# Reshaping an antibody's contacts with a CoA-binding domain

A lone tryptophan sits among the helices and loops of this binding site, which also offers tyrosines, leucines and scattered charges. The target is a CoA-binding domain-containing protein from Pezizomycotina, possibly one domain of it, and the binder is an antibody Fv. All structures and binding outcomes here come from prediction, not experiment.

Target: METAIRTFFANPRFAVVGASSDTAKYGYKVFAWYLSHGLPVTGINPKTPTILEQQTVPGLDSLEAPSETSVSIITPPAITLKTVERAKELGIKVVWCQPGSENEEVLQFAKNNGITCIANGACVLVDGENGLKLAGRDWKL

Starting design: VH: QVQLQQWGAGLLKPSETLSLTCGVYGESILRHPWSWVRQPPGKRLEWIGEIDQFGRTNYHPSLKSRVTISLDMSKNQFSLNLTSVTAADTAVYFCARINYGSYLSLDPWGQGTLVTVSS VL: DIQMTQSPSFVSASVGDRVTITCRASQGIYRFLAWYQQKPGKAPKLVIYAADRLQSGVPSRFSGSGSGTEFTLTISSLQPEDFATYYCQHPLDYISFGQGTKLEIK

This is the structural model for those sequences.
């Protein structure tokens, strides 16, 4: 787990699939976490064009540099599978499945295709700051 | 090291507005989200709502129509207003920091302010 | 809304006893549960976060476990300072607290 989290925070860019404008939702709180830590983050939401005054994009296809982007995923497992399948095609190398986002099929796909997948209850809201320290990365607000 | 200090009026009449302020010492209020929680005498803790560092709020549905939580970045403070109070709003009110490093758990807490609404 | 139900509501125990307090969520909440200790006239104090992680400065006799809908707080050997009311809390979707468990000296 430490190696995967270090790899995750070694990339210069981040994306949040399942970002939400609803302040009660997990997708909002994860997106806000990235912004609060000064990390370059793109929110991915097919319906909401702006979250926290940041322009969103509708899908992974709209990322400027996908191979340099680490992706946090907050979607039901069926959607997560499609997201990780597309991530492979785009050269995305590391994903973080937030709790509730993965199933065995997602994990098997990531393993078979050389995608580093952080999962099994790991949560950026719990493990993210320690992960930044492990990657030797400072954050400032 | 971070400390929270709260103040505001403790005795209200029905229909008045409860107004409390929480001062944050030892860090900027822009580093974390912030919460208000209350505890009626002898009862459980009851979450009121939260405000994040971007000014966005989330309120308990049963209180949403009467609650406003606000930031004052220039004073490093956040506040609670609860309108149209009744005796049911009598409680100890706490401010608290929401912690990113501990999955949004509450630490530290302010010292608490007893607010009594006369019957 | 997610409802948090604690059991028992009241525990009478002696110094040195092992005590377990249970918290049940009305829906699956994964590991998103915190435990707080509150003494009379004081603000609550964080003991456990993320179901099983000990807050800094909390004695190692405290431990948490569980995931999904069932969670426990265990004190392996009660000390006099552990007599208090304990609350569980879920921090997402409209934060909710359990009704509390009062732990008193026998």
């Amino acid at each position: 787990m430490e190696t995967a989290i270090r790899t995750f925070f070694a990339n210069p860019r981040f994306a949040v699939v399942g970002a939400s404008s609803d302040t009660a939702k997990y997708g909002y709180k994860v997106f806000a976490w990235y912004l609060s830590h000064g990390l370059p983050v793109t929110g991915i939401n097919p319906k909401t064009p702006t979250i926290l005054e940041q322009q969103t994009v509708p899908g992974l296809d709209s990322l400027e540099a996908p191979s340099e982007t680490s992706v946090s995923i907050i979607t039901p497992p069926a959607i997560t599978l499609k997201t990780v399948e597309r991530a492979k095609e785009l050269g995305i190398k590391v994903v973080w499945c937030q709790p509730g986002s993965e199933n065995e099929e997602v994990l098997q796909f990531a393993k078979n295709n050389g995608i580093t997948c952080i999962a099994n209850g790991a949560c950026v809201l719990v493990d993210g700051e320690n992960g930044l320290k492990l990657a030797g990365r400072d954050w400032k607000l | 090291q971070v400390q929270l200090q709260q103040w505001g009026a403790g005795l209200l009449k029905p229909s008045e507005t409860l107004s409390l302020t929480c001062g944050v010492y030892g860090e900027s209020i822009l580093r974390h989200p912030w919460s208000w929680v209350r505890q009626p005498p002898g009862k459980r803790l009851e979450w009121i709502g939260e405000i994040d560092q971007f000014g966005r709020t989330n309120y308990h549905p049963s209180l949403k129509s009467r609650v406003t939580i606000s930031l004052d970045m220039s004073k490093n403070q956040f506040s609670l207003n609860l309108t149209s109070v009744t005796a049911a709003d009598t409680a100890v009110y706490f401010c608290a920091r929401i912690n990113y490093g501990s999955y949004l758990s509450l630490d530290p807490w302010g010292q608490g302010t007893l607010v009594t609404v006369s019957s | 809304d997610i409802q948090m139900t604690q059991s028992p509501s009241f525990v009478s125990a002696s110094v040195g006893d092992r005590v377990t307090i249970t918290c049940r969520a009305s829906q699956g909440i994964y590991r998103f549960l915190a435990w707080y200790q509150q003494k009379p006239g004081k603000a609550p104090k964080l003991v456990i976060y993320a179901a099983d992680r000990l807050q800094s400065g909390v004695p190692s006799r405290f431990s948490g476990s569980g995931s999904g809908t069932e969670f426990t707080l265990t004190i392996s050997s009660l000390q006099p300072e552990d007599f208090a009311t304990y609350y569980c809390q879920h921090p997402l979707d409209y934060i909710s607290f359990g009704q509390g468990t009062k732990l008193e000296i026998k």

Numbering runs sequentially along each chain. Antibody residues are marked VH or VL, and unmarked residues belong to the target. Each variant is built on and compared with the working design, the best so far.

## VH tyrosine 103 to arginine, VL leucine 92 to glutamine

VH Tyr103, in CDR-H3, lies against Cys123, Leu125 and Val126 and shares a backbone hydrogen bond with Leu125. VL Leu92, in CDR-L3, touches Tyr26 and Lys29. With both replaced, predicted affinity decreases sharply.

The arginine only grazes the target, and the glutamine retains just Tyr26. Polar side chains probably suit these greasy contacts poorly, though either replacement could be responsible.

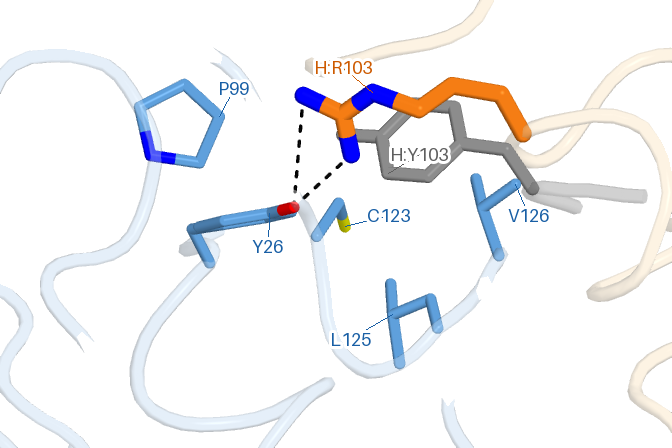
VH tyrosine 103 to arginine near Cys123, Leu125 and Val126, with the old side chain gray, the new orange and target residues blue. Dashes in these pictures mark polar contacts in a single prediction; some don't hold up in repeat predictions, and the text doesn't count them.

## VH phenylalanine 54 to valine, VH tyrosine 103 to leucine

VH Phe54, in CDR-H2, rests on Ala32, Leu35 and Leu52, while VH Tyr103 covers the Cys123 patch. Exchanging both rings for aliphatic groups ranks far worse.

No reliable binding geometry emerges. Hydrophobicity alone may be insufficient at one or both positions.

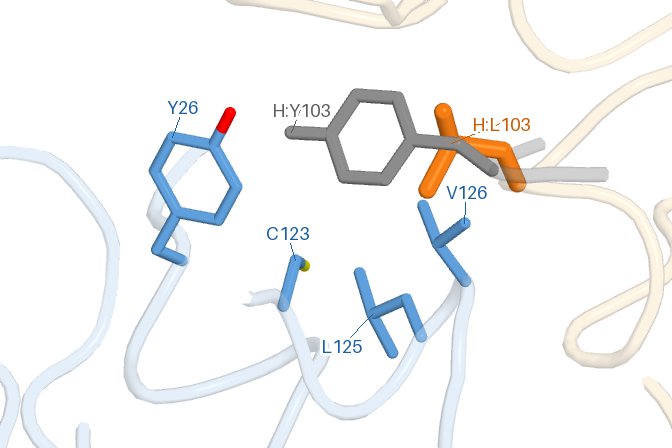
VH tyrosine 103 to leucine beside Cys123, Leu125 and Val126.

## VH aspartate 52 to serine, VL aspartate 93 to glutamine

VH Asp52, in CDR-H2, both hydrogen-bonds to and presses against Tyr28. VL Asp93, in CDR-L3, brushes Ala24 and Lys25. The variant scores far below the working design.

Its placement is uncertain, and the cost cannot be divided between the two lost carboxylates.

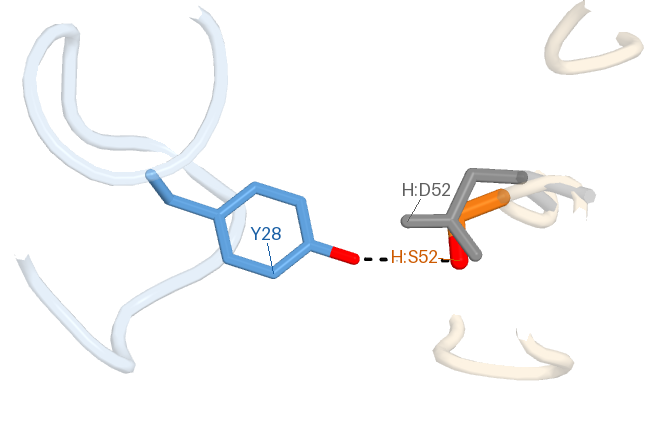
VH aspartate 52 to serine beside Tyr28.

## VH phenylalanine 54 to isoleucine, VL leucine 92 to arginine

The original side chains cover Ala32, Leu35 and Leu52 from VH, and Tyr26 and Lys29 from VL. Computed binding goes down steeply.

The complex is poorly defined. Isoleucine may underfill the ring's space, or arginine may repel Lys29.

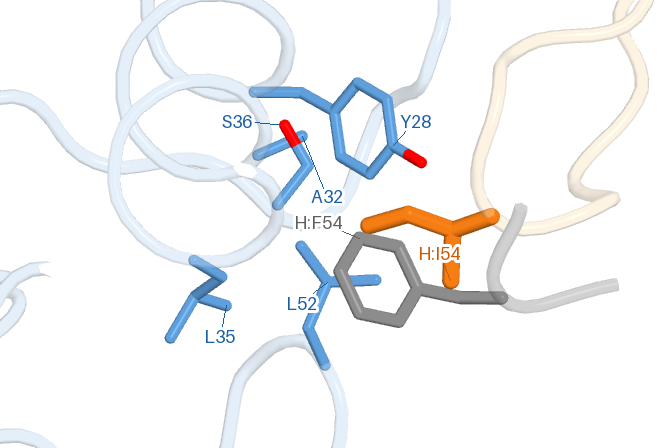
VH phenylalanine 54 to isoleucine near Ala32, Leu35 and Leu52.

## VH aspartate 52 to glycine

This replacement alone removes the side chain that bonds to Tyr28. It is computed to be highly unfavorable.

No dependable arrangement is found, suggesting that the aspartate helps locate the antibody, shape its loop, or both.

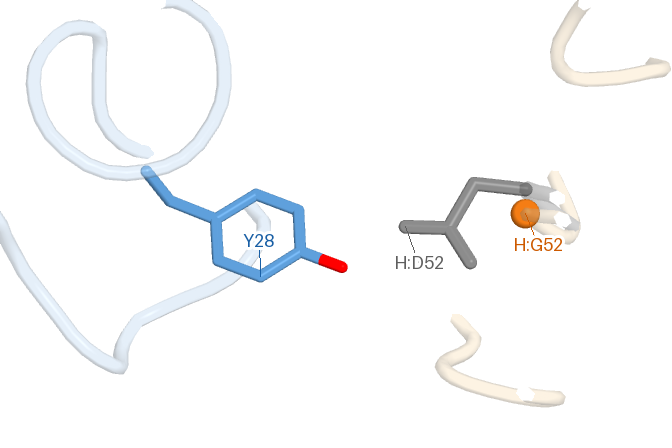
VH aspartate 52 to glycine beside Tyr28, overlaid on the earlier design's pose.

## VH aspartate 52 to threonine

Threonine puts a hydroxyl where the carboxylate meets Tyr28. The variant ranks far worse.

The docking is again uncertain. A neutral hydroxyl, as serine also offers, seems a poor substitute for a charged hydrogen-bond acceptor.

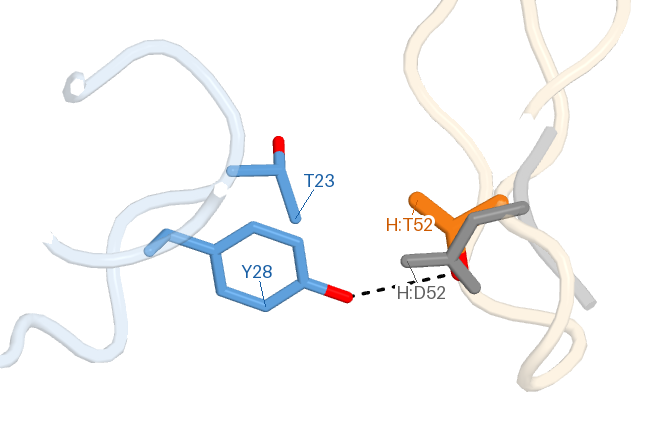
VH aspartate 52 to threonine near Thr23 and Tyr28.

## VH glutamine 53 to arginine, VH arginine 56 to aspartate

In CDR-H2, VH Gln53 hydrogen-bonds to Ser36, and VH Arg56 stretches across Thr23, Tyr28 and Leu52. Predicted affinity decreases greatly.

There are no trustworthy new contacts to examine. Aspartate lacks arginine's reach and could repel nearby Glu53, but the other replacement may also contribute.

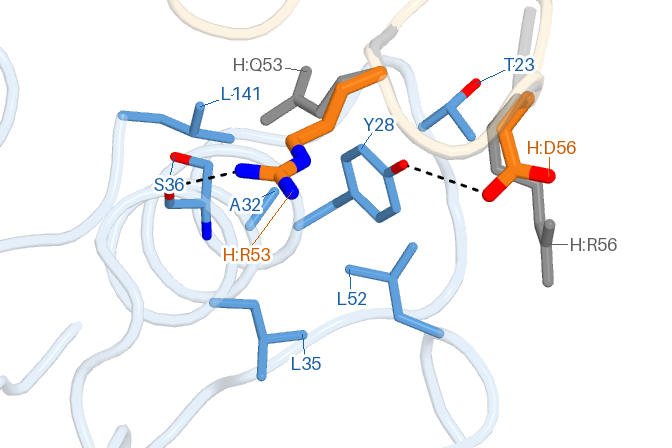
VH arginine 56 to aspartate and glutamine 53 to arginine near Tyr28, Ser36 and Leu52.

## VH tyrosine 100 to leucine, VH glycine 101 to arginine

In CDR-H3, VH Tyr100 contacts Trp33, Ser36 and His37, hydrogen-bonding to the serine. VH Gly101 skims Leu125, Val126 and Glu129. Computed binding goes up, and this pair becomes the working design.

The leucine settles on Leu125, while the arginine makes only glancing contact. Elsewhere, VH Arg31 trades Leu141 for a salt bridge to Glu129, and VL Arg53 loses its bridge to Asp127. The interface seems to resettle, and neither replacement earns individual credit.

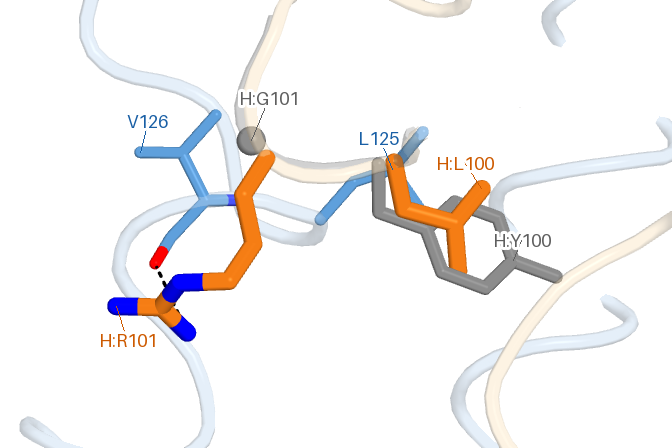
VH tyrosine 100 to leucine and glycine 101 to arginine near Leu125 and Val126, with the old binder overlaid on the new pose.

## VL arginine 31 to leucine

VL Arg31, in CDR-L1, initially bonds to the Gly121 backbone but has no consistent partner in the working design. The leucine variant scores above that design and is carried forward.

Leucine nestles against Pro99. A compact nonpolar group probably suits the proline ring better than a flexible, unpaired charge.

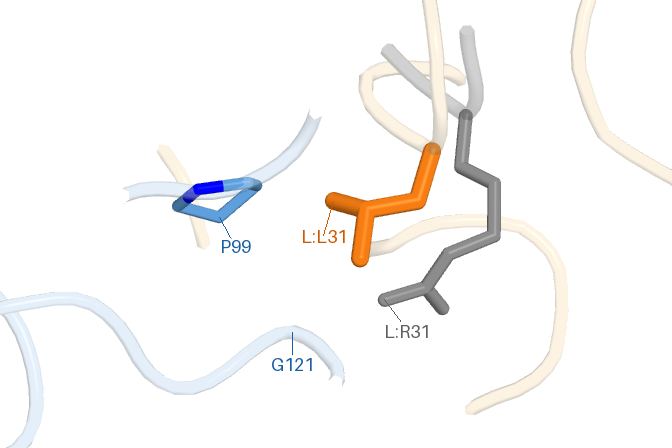
VL arginine 31 to leucine near Pro99 and Gly121.

## VL leucine 92 to tyrosine, VL tyrosine 94 to isoleucine

VL Leu92 spans Tyr26 and Lys29, whereas VL Tyr94 hardly reaches Ala24. Together the replacements are computed to be strongly unfavorable.

The new tyrosine hydrogen-bonds to Tyr26 but leaves Lys29, and the isoleucine finds no stable partner. VL Leu31 also loses Pro99, and VH Arg56 loses a salt bridge to Glu53. These losses apparently outweigh the new bond and a bridge from VH Arg101 to Glu129.

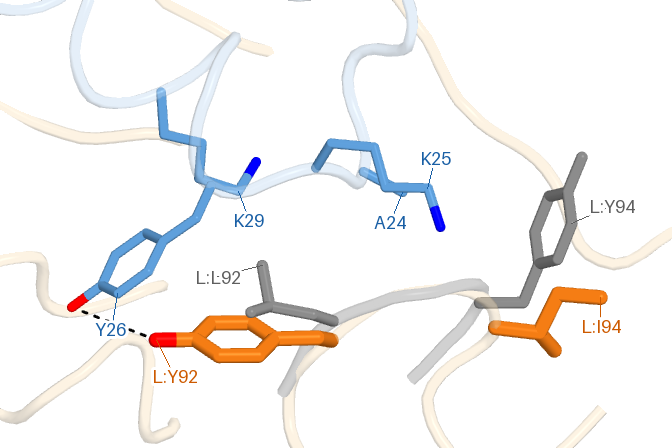
VL leucine 92 to tyrosine and tyrosine 94 to isoleucine near Ala24, Tyr26 and Lys29.

## VH aspartate 52 to phenylalanine

An aromatic ring takes the place of Tyr28's hydrogen-bond partner. Predicted affinity decreases sharply.

The binding mode is unresolved. Since small, polar and bulky substitutes all fare poorly, the carboxylate itself probably matters.

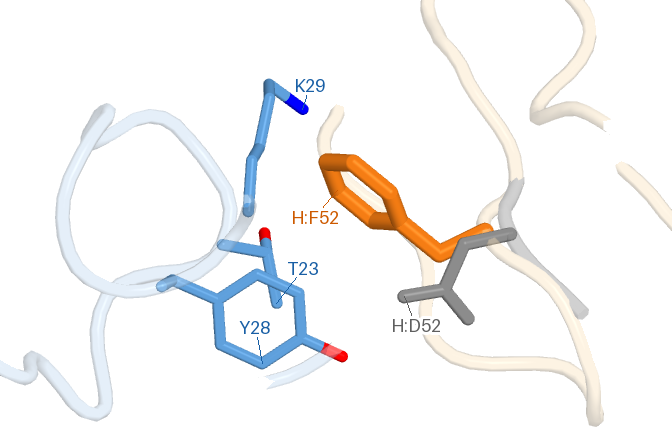
VH aspartate 52 to phenylalanine near Thr23, Tyr28 and Lys29, overlaid on the earlier design's pose.

## VH tyrosine 103 to tryptophan, VL aspartate 93 to methionine

VH Tyr103 now hydrogen-bonds to the Gly121 backbone and touches Cys123 and Val126. VL Asp93 makes a backbone hydrogen bond with Ala24 and a salt bridge with Lys25. This variant ranks far worse.

No convincing complex results. Tryptophan lacks the hydroxyl and methionine the charge, so either loss could matter.

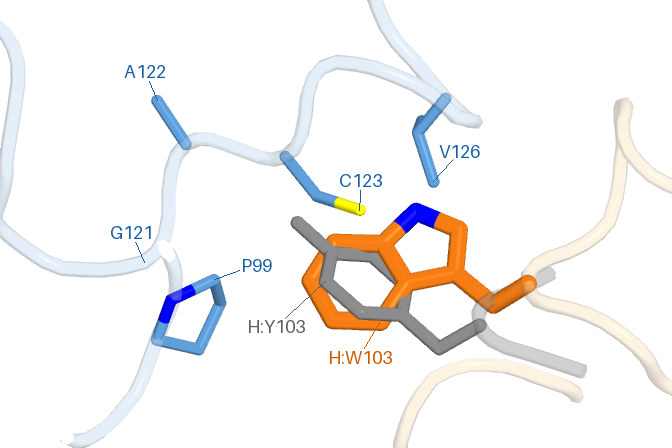
VH tyrosine 103 to tryptophan near Gly121, Cys123 and Val126.

## VH leucine 100 to tyrosine, VL tyrosine 30 to valine

VH Leu100 contacts Leu125, and VL Tyr30, in CDR-L1, lies on Gly100. Predicted affinity increases, and both replacements join the working design.

The restored tyrosine reaches Trp33 as well as Leu125, and the valine touches Pro99 and Gly100. VL Leu31 gains Gly121, while VH Arg56 gains Thr23 and Tyr28. Closer packing plausibly explains the gain, though the two contributions cannot be separated.

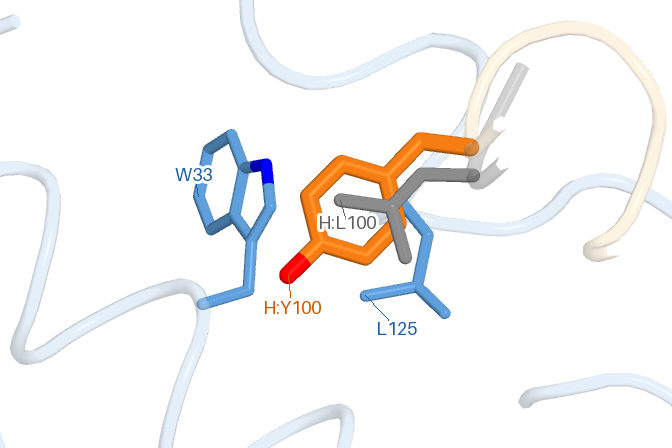
VH leucine 100 to tyrosine beside Trp33 and Leu125.

## VH glutamine 53 to glutamate, VH arginine 56 to asparagine

VH Gln53 bonds to Ser36. VH Arg56 lies along Thr23, Tyr28 and Leu52 and pairs with Glu53. The variant scores below the working design.

Glutamate preserves the Ser36 contacts, but asparagine offers only a hydrogen bond to Tyr28, and VH Tyr100 leaves Trp33. Losing arginine's length and charge is a likely, though unisolated, cause.

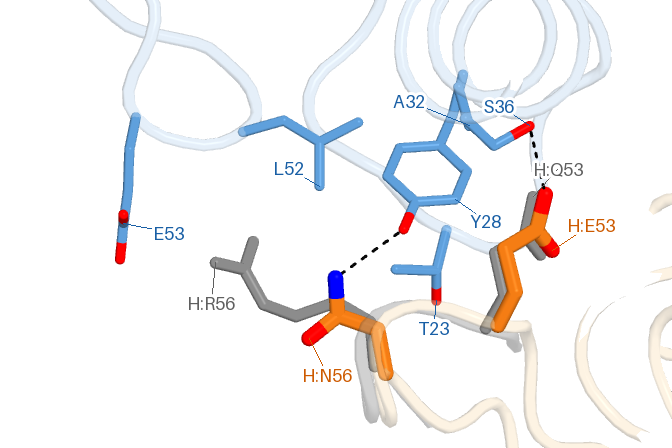
VH arginine 56 to asparagine and glutamine 53 to glutamate near Tyr28, Ser36 and Glu53.

## VH phenylalanine 54 to tryptophan

VH Phe54 sits against Ala32, Leu35, Ser36 and Leu52. With the larger ring, computed binding goes down.

Tryptophan keeps only Leu35 and Ser36, and VH Gln53 loses its hydrogen bond. Alongside the valine and isoleucine variants, this suggests a space shaped for phenylalanine.

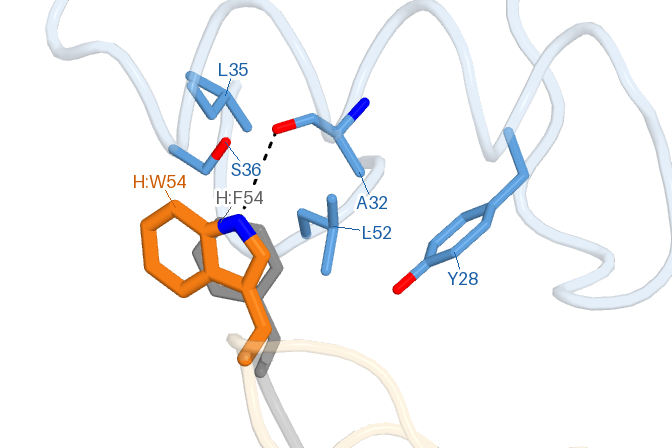
VH phenylalanine 54 to tryptophan near Ala32, Leu35, Ser36 and Leu52.

## The resulting design

The best design carries VH glycine 101 to arginine, VL tyrosine 30 to valine and VL arginine 31 to leucine, with VH Tyr100 restored. Its predicted binding ranks far better than the start's, and its interface is modelled confidently.

Final design: VH: QVQLQQWGAGLLKPSETLSLTCGVYGESILRHPWSWVRQPPGKRLEWIGEIDQFGRTNYHPSLKSRVTISLDMSKNQFSLNLTSVTAADTAVYFCARINYRSYLSLDPWGQGTLVTVSS VL: DIQMTQSPSFVSASVGDRVTITCRASQGIVLFLAWYQQKPGKAPKLVIYAADRLQSGVPSRFSGSGSGTEFTLTISSLQPEDFATYYCQHPLDYISFGQGTKLEIK

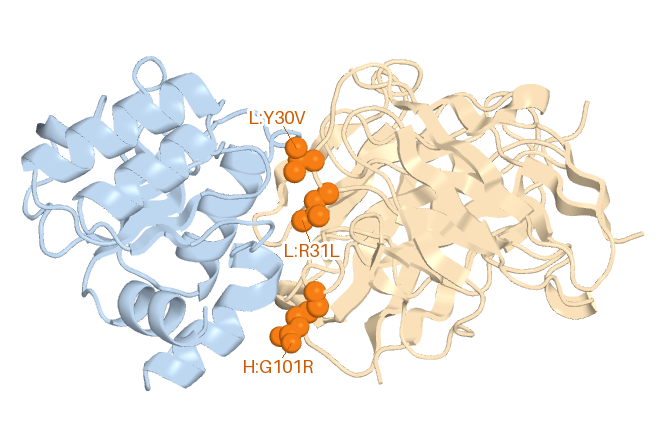
The whole final complex, with the target pale blue, the binder pale orange and side chains differing from the start as orange spheres.

## What this target wants

The predictions favor an intact CDR-H2: aspartate at VH 52 for Tyr28, phenylalanine at VH 54 against Ala32, Leu35 and Leu52, and arginine at VH 56 reaching Glu53. Around Pro99 they favor compact nonpolar side chains, most clearly leucine at VL 31, accompanied by valine at VL 30.

On evidence from paired replacements, they also favor tyrosines at VH 100 and 103 over Trp33 and the Cys123 patch, leucine at VL 92 against Tyr26, and aspartate at VL 93 beside Lys25. They argue against removing the VH 52 carboxylate, resizing the VH 54 ring, or giving up broad packing for a single hydrogen bond.